# Designing a minibinder against bacterial S23 ribosomal protein

Target, S23 ribosomal protein: MANIEKFEDIKSWQLARELCKLIHFFTQKDLFSKDYRLVGQVKGSSGSIMDNIAEGFERNGRREFIQFLSIAKGSSGELRSQLYRSYDNKYITNEEFDQAIQLCEEVSKLISGFMVYLNQTEIKGVKYK

Starting binder: DDDDEKEAAKEALIEFFGITEEEFEEIVAAGDEDKVLELLKKKFNENVAEALYEILKEFGFIK

The two are predicted to dock like this:
């Protein structure tokens, strides 16, 4: 049995890392690389997903984990919007766009699914303090 | 339905971390609170194990 001792062991983090690698590949493309602002935005958003999963894992307590995963989820939405901009500017192909959207949504679903259950006690009022 | 919520909670946890259903079942089948928490601390770091323990107890996987 593999232990989850470090954030590197977490599947959701590993998928976010693969997403970051894909985004990096896109930003190296000739036309995309010249749009310095959008390059910065997609690298920032994708890195934020990866880094906030890691930070949530490192923090003490359930509420801190929720807080950083919420940031990661928001960043996945930002990246998804930026992928549409990248596609509309013809910086990536339809196939590259579909690949990136699918991976981005997969990471977002893993984050969202876990956040729902981390939040259950706050929603149901089990802890009042 | 509570059983559906419990199953969905299990699936979300195992998918987020990338553990197996078998690993999850072995942890929650340990029989008592102290043993379950000990297995969680061995599987995860101490802080994550504490958070997961609270959730598992609230969903009724441990008594």
């Amino acid at each position: 049995m593999a232990n989850i001792e470090k954030f590197e062991d977490i599947k959701s983090w590993q998928l976010a890392r693969e997403l970051c690698k894909l985004i990096h590949f896109f930003t190296q493309k000739d036309l995309f690389s010249k749009d310095y602002r959008l390059v910065g935005q997609v690298k920032g958003s994708s890195g934020s997903i990866m880094d906030n999963i890691a930070e949530g894992f490192e923090r003490n307590g359930r509420r801190e984990f929720i807080q950083f995963l919420s940031i990661a989820k928001g960043s996945s939405g930002e990246l998804r919007s930026q992928l549409y901009r990248s596609y509309d500017n013809k910086y990536i192909t339809n196939e590259e766009f579909d690949q990136a959207i699918q991976l981005c949504e997969e990471v977002s679903k893993l984050i969202s699914g876990f956040m729902v259950y981390l939040n259950q006690t706050e929603i149901k009022g089990v802890k009042y303090k | 339905d509570d059983d559906d919520e419990k199953e969905a909670a299990k699936e979300a946890l195992i998918e987020f971390f990338g553990i197996t259903e078998e690993e999850f079942e072995e942890i929650v089948a340990a029989g008592d609170e102290d043993k379950v928490l000990e297995l969680l601390k061995k599987k995860f770091n101490e802080n994550v194990a504490e958070a997961l323990y609270e959730i598992l107890k609230e969903f009724g996987f441990i008594k």

All structures and binding effects described here are computed, and none is measured.

## The aromatic patches

Q: Does the binder mutant L13Y/N45W lose predicted affinity for the target?

A: Yes, a great deal. In the template, meaning the best design so far, L13 grazes target F114 and loop residue N45 rests on target F57. The mutant cannot be placed reliably; either larger ring might crowd the interface.

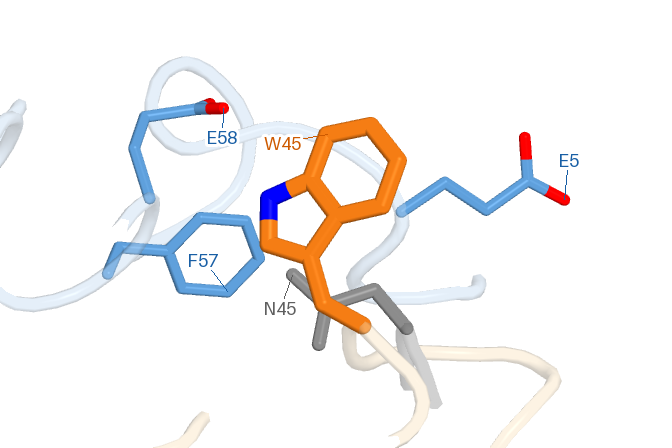
N45W overlaid on the template's pose near target E5, F57 and E58, with the old side chain gray, the new one orange and target residues blue. The close-ups each come from a single predicted structure, whose polar contacts are dashed; a bond that most other predictions lack is treated as absent in the text.

Q: Is A8G/F59N predicted to bind more strongly, more weakly or the same?

A: Much more strongly, and it becomes the template. On binder helix 4, N59 keeps F59's contact with target Y117 and replaces packing on target Q120 with a hydrogen bond. On helix 1, G8 now brushes Y117 and A9 gains a backbone hydrogen bond to it. An amide may suit Q120 better than a ring does, though either mutation could be responsible.

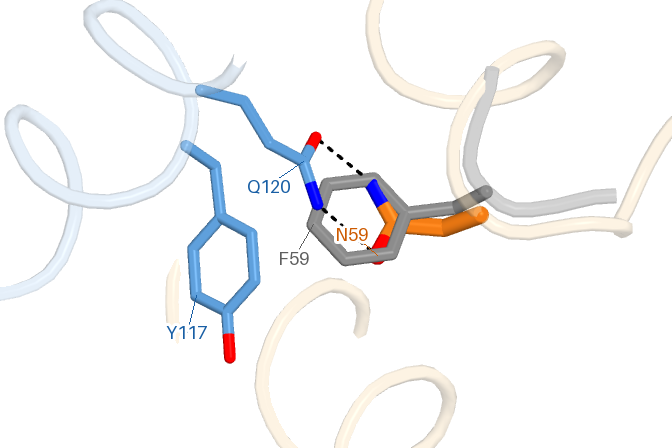
F59N beside target Y117 and Q120.

Q: With A12S/N59D, is the binder expected to become less sticky?

A: Yes, far less. Binder A12 lies against target Y117, whereas S12 hydrogen-bonds to the backbone of target G113. Binder D59 loses the bond to target Q120, and A9 loses its bond to Y117. The new hydrogen bond apparently cannot offset these losses.

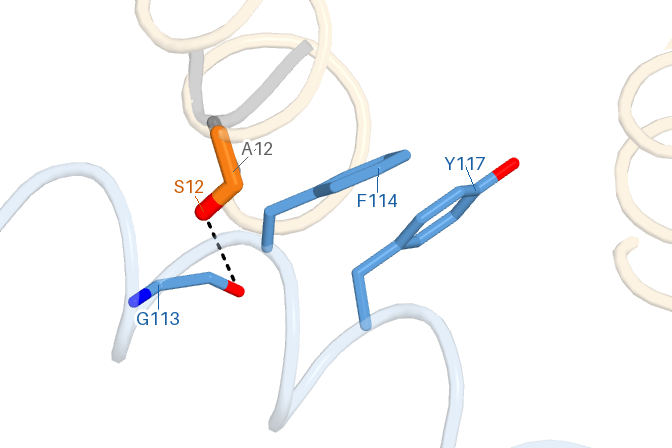
A12S beside target G113, F114 and Y117.

Q: How does F17I/I55E fare against the template?

A: Far worse in the prediction, with no dependable placement. Binder F17 nestles against target I10, F65 and F114, while binder I55 covers target F114, Y117 and L118. Removing a ring and adding a charge both plausibly hurt on so greasy a surface.

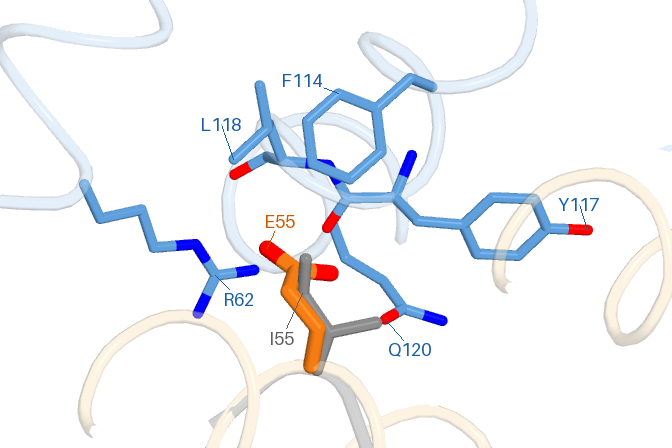
I55E overlaid on the template's pose near target R62, F114, Y117 and L118.

Q: Does A12I/I19L/F44K lose computed affinity?

A: Yes, heavily, and its binding position is uncertain. The template's A12 sits against target Y117, and its loop residues I19 and F44 both touch target I4. Isoleucine may be too bulky at position 12, and lysine may be a poor partner for I4.

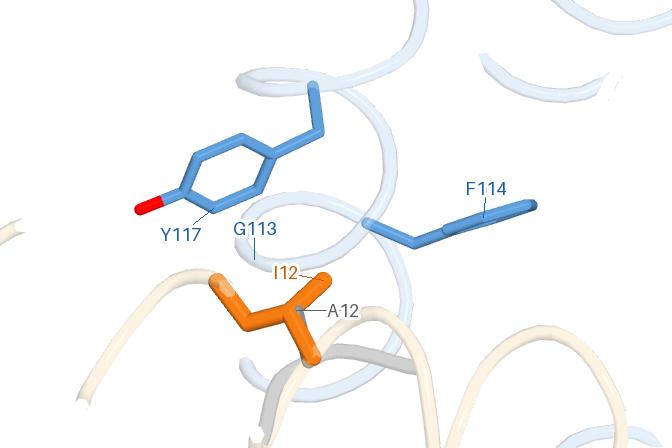
A12I overlaid on the template's pose near target G113, F114 and Y117.

Q: Where do the predictions put A9V/E15N: stronger, weaker or unchanged?

A: Stronger, so both helix 1 mutations join the template. V9 keeps alanine's packing and backbone hydrogen bond with target Y117 while offering more nonpolar surface. N15 settles against target L110, where E15 only skims L110 and K11. Either could explain the gain.

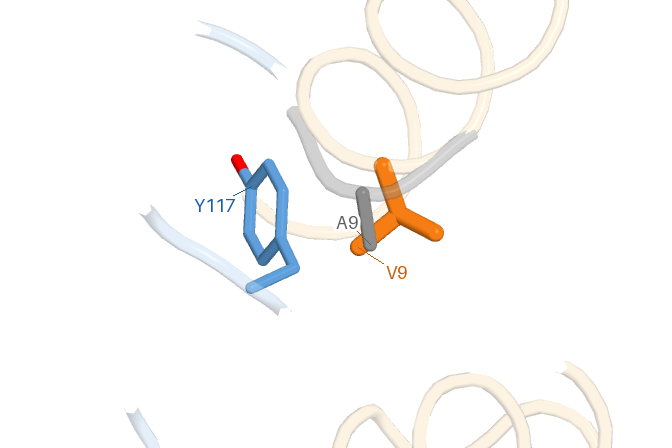
A9V beside target Y117.

## The hydrophobic pocket and its surroundings

Q: Does F16S/I55W make the modelled binder less sticky?

A: Yes, much less, and no convincing complex emerges. Binder F16, on helix 1, fills a pocket lined by target I10, S12, F65, L69, I111 and F114. Serine would probably leave it largely empty, while tryptophan may not fit where binder I55 meets target Y117 and L118.

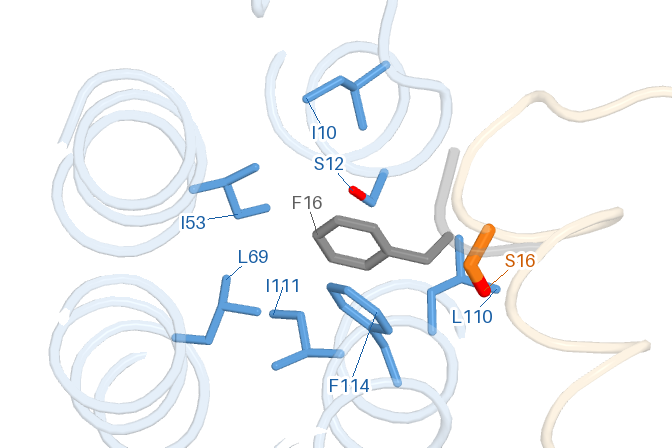
F16S overlaid on the template's pose among target I10, S12, L69, I111 and F114.

Q: How does E5W/V48I compare with the template?

A: Its predicted binding is far worse. Binder E5 grazes target Y117, whereas W5 leans on target Q120. On helix 4, I48 touches target F57 and F65 just as V48 does. These contacts do not explain the drop.

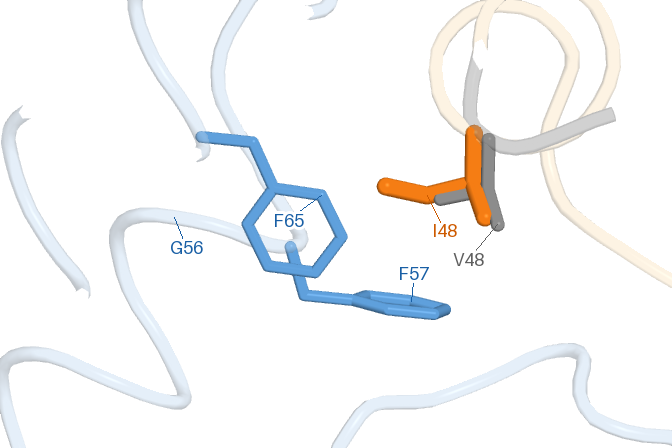
V48I beside target G56, F57 and F65.

Q: Does G8L/A12L cost predicted affinity?

A: Yes, a lot, and the mutant has no trustworthy bound position. Binder G8 and A12 both lie next to target Y117. Two leucines may prevent the close approach that these small residues allow helix 1.

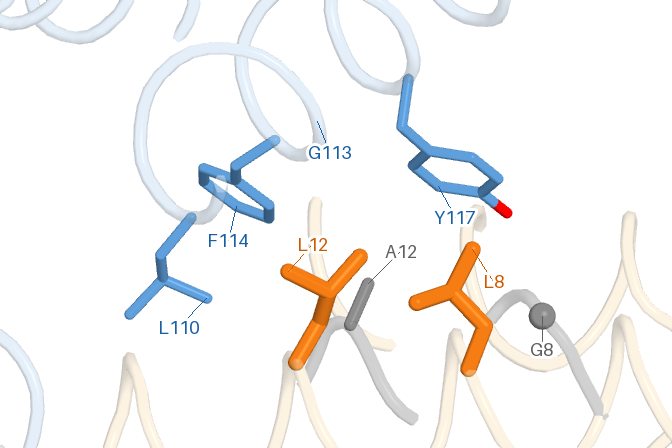
G8L and A12L near target L110, G113, F114 and Y117.

Q: Is F16I/N47T computed to be a stronger, weaker or equal binder?

A: Much weaker, with its placement unresolved. Isoleucine is hydrophobic but may not fill the pocket as binder F16 does. The helix 4 mutation also removes N47, which hydrogen-bonds to target N60, so the blame cannot be assigned.

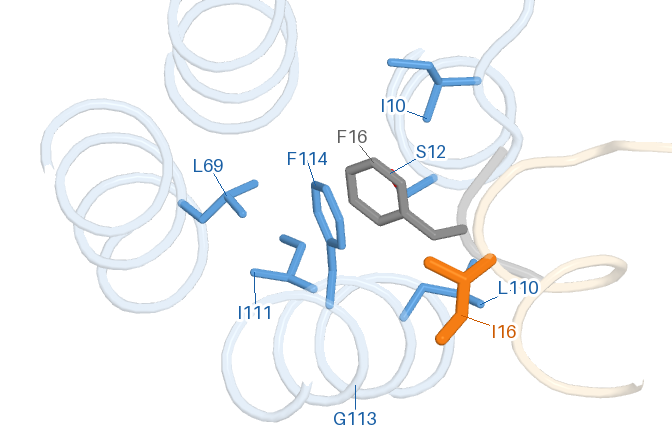
F16I among target I10, S12, L69, I111 and F114.

Q: With N15G/E26P/L52K, should we expect a less sticky binder?

A: Yes, the predicted loss is large, and no reliable fit appears. Binder N15 contacts target L110, E26 brushes target M1, and L52 rests on target F114. Glycine and proline could destabilize helices 1 and 2, while lysine would bring charge to a nonpolar contact.

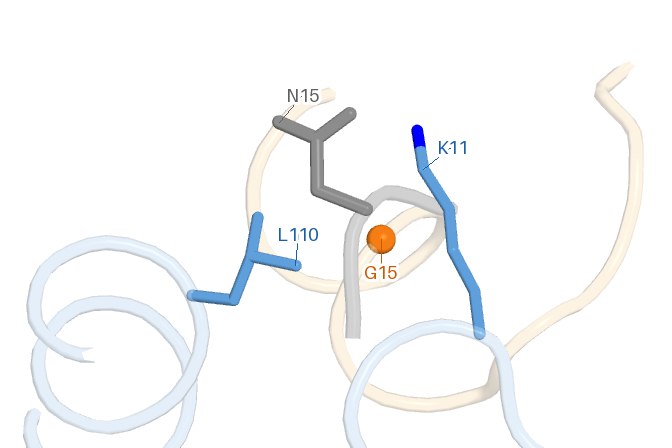
N15G overlaid on the template's pose near target K11 and L110.

Q: How does F16M/I19E fare beside the template?

A: Far worse in the model, which cannot settle on a complex. Flexible methionine may be a poor substitute for binder F16's ring in the pocket. Glutamate also replaces binder I19, a hydrophobic partner of target I4.

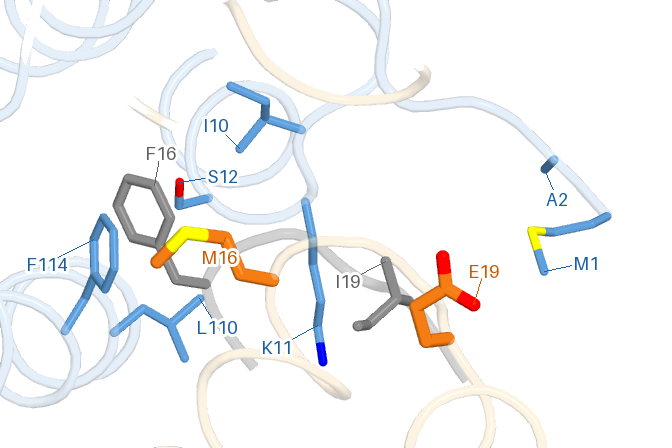
F16M and I19E overlaid on the template's pose near target M1, I10, S12 and F114.

Q: Does V9L/F44R lose predicted affinity?

A: Yes, sharply, leaving its position on the target unclear. Binder V9 rests on target Y117, and F44 on target I4. Leucine may reach too far, and arginine, like lysine earlier, may be too polar for position 44.

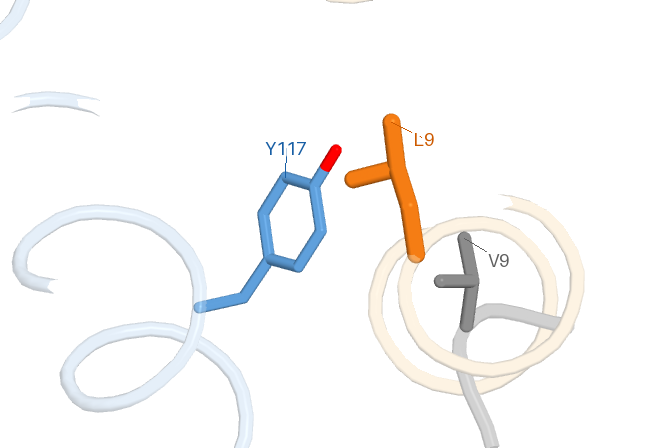
V9L beside target Y117.

## Helix 4 and the residues leading into it

Q: Which bin suits the prediction for A12L/E54D/E58R: stronger, weaker or no change?

A: Weaker by far, without a credible bound structure. Binder E54 and E58 both form salt bridges with target R62. Shortening one and reversing the other's charge could undo that pairing, but A12L, seen in an earlier losing mutant, might be enough by itself.

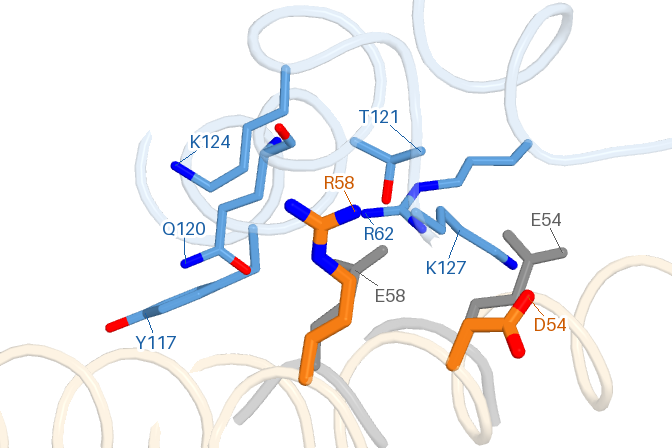
E54D and E58R overlaid on the template's pose near target R62, T121 and K124.

Q: Is the binder predicted to be less sticky with K42S/E58D?

A: Yes, less sticky. Binder D58 keeps the salt bridge to target R62 but lacks E58's hydrogen bond to target T121. On helix 3, S42 only grazes the target, as K42 does, while neighboring K43 loses its hydrogen bond to target A2 and its packing on target N3.

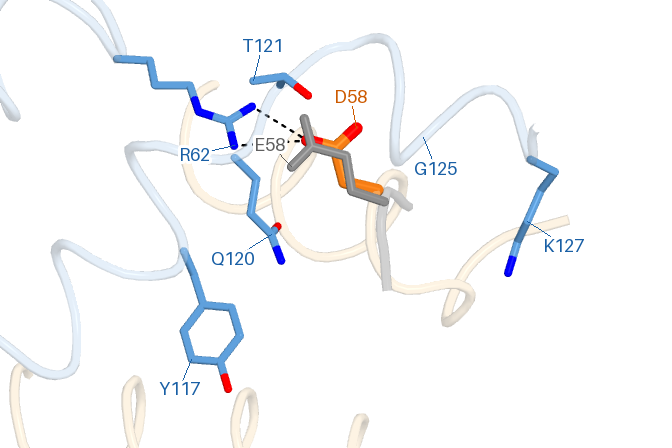
E58D near target R62, Y117 and T121.

Q: How does N45P/K57R/E58D fare compared with the template?

A: Its predicted binding is better, and all three mutations are kept. Binder P45 retains N45's contact with target F57 and adds target E5. Binder F17 gains packing on F57, and binder N47 a hydrogen bond to its backbone. Binder position 57 makes no lasting contact as lysine or arginine, and D58 again pairs with target R62 without bonding to T121.

Proline may steady the loop, though its effect is not isolated. Since E58D appears in both a gain and a loss, the T121 bond seems dispensable.

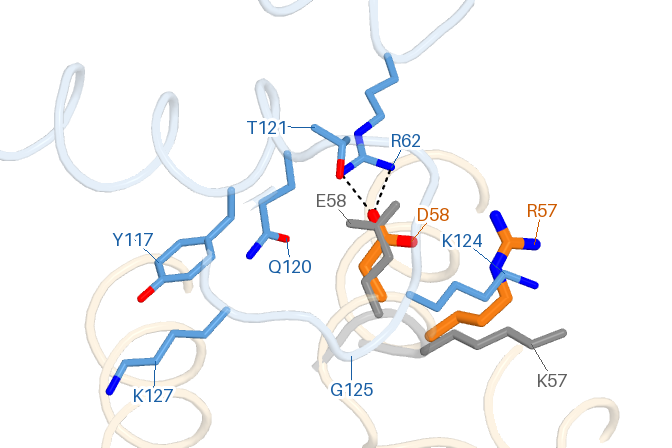
K57R and E58D with target R62, Y117, T121 and K124.

## The whole interface

The best design carries A8G/A9V/E15N/N45P/K57R/E58D/F59N and is predicted to bind far better than the start, with a confidently modelled interface.

Final binder: DDDDEKEGVKEALINFFGITEEEFEEIVAAGDEDKVLELLKKKFPENVAEALYEILRDNGFIK

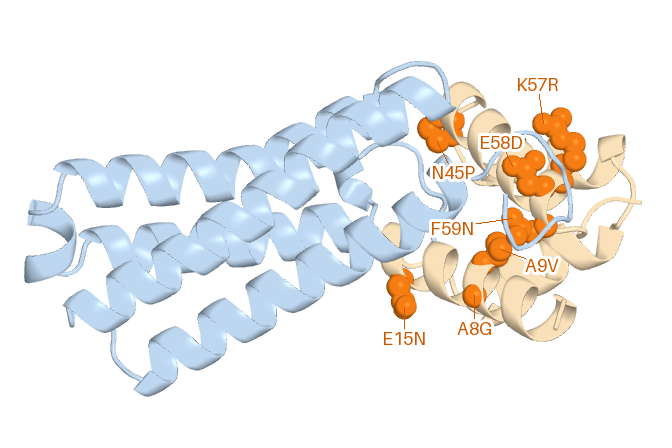
The final complex, with the target pale blue, the binder pale orange and side chains that differ from the start as orange spheres.

Every mutant combines mutations, so lessons about single positions are inferences. The predictions favor a hydrophobic center built on binder F16 and F17, whose rings meet target I10, F65 and F114 while their backbones hydrogen-bond to target S12 and K11. Nonpolar binder L13, L52 and I55 also gather around F114, and binder F44 covers target I4.

Next to target Y117, they favor compact binder residues: glycine at 8, valine at 9 and alanine at 12. Around the rim, they favor proline at binder position 45, acidic side chains at 54 and 58 for target R62, and asparagines at 15, 47 and 59, facing target L110, N60 and Q120 respectively.

In the binder, the predictions disfavor replacing either central phenylalanine, enlarging position 12, putting charge at 19, 44, 52 or 55, and pointing a positive side chain toward target R62.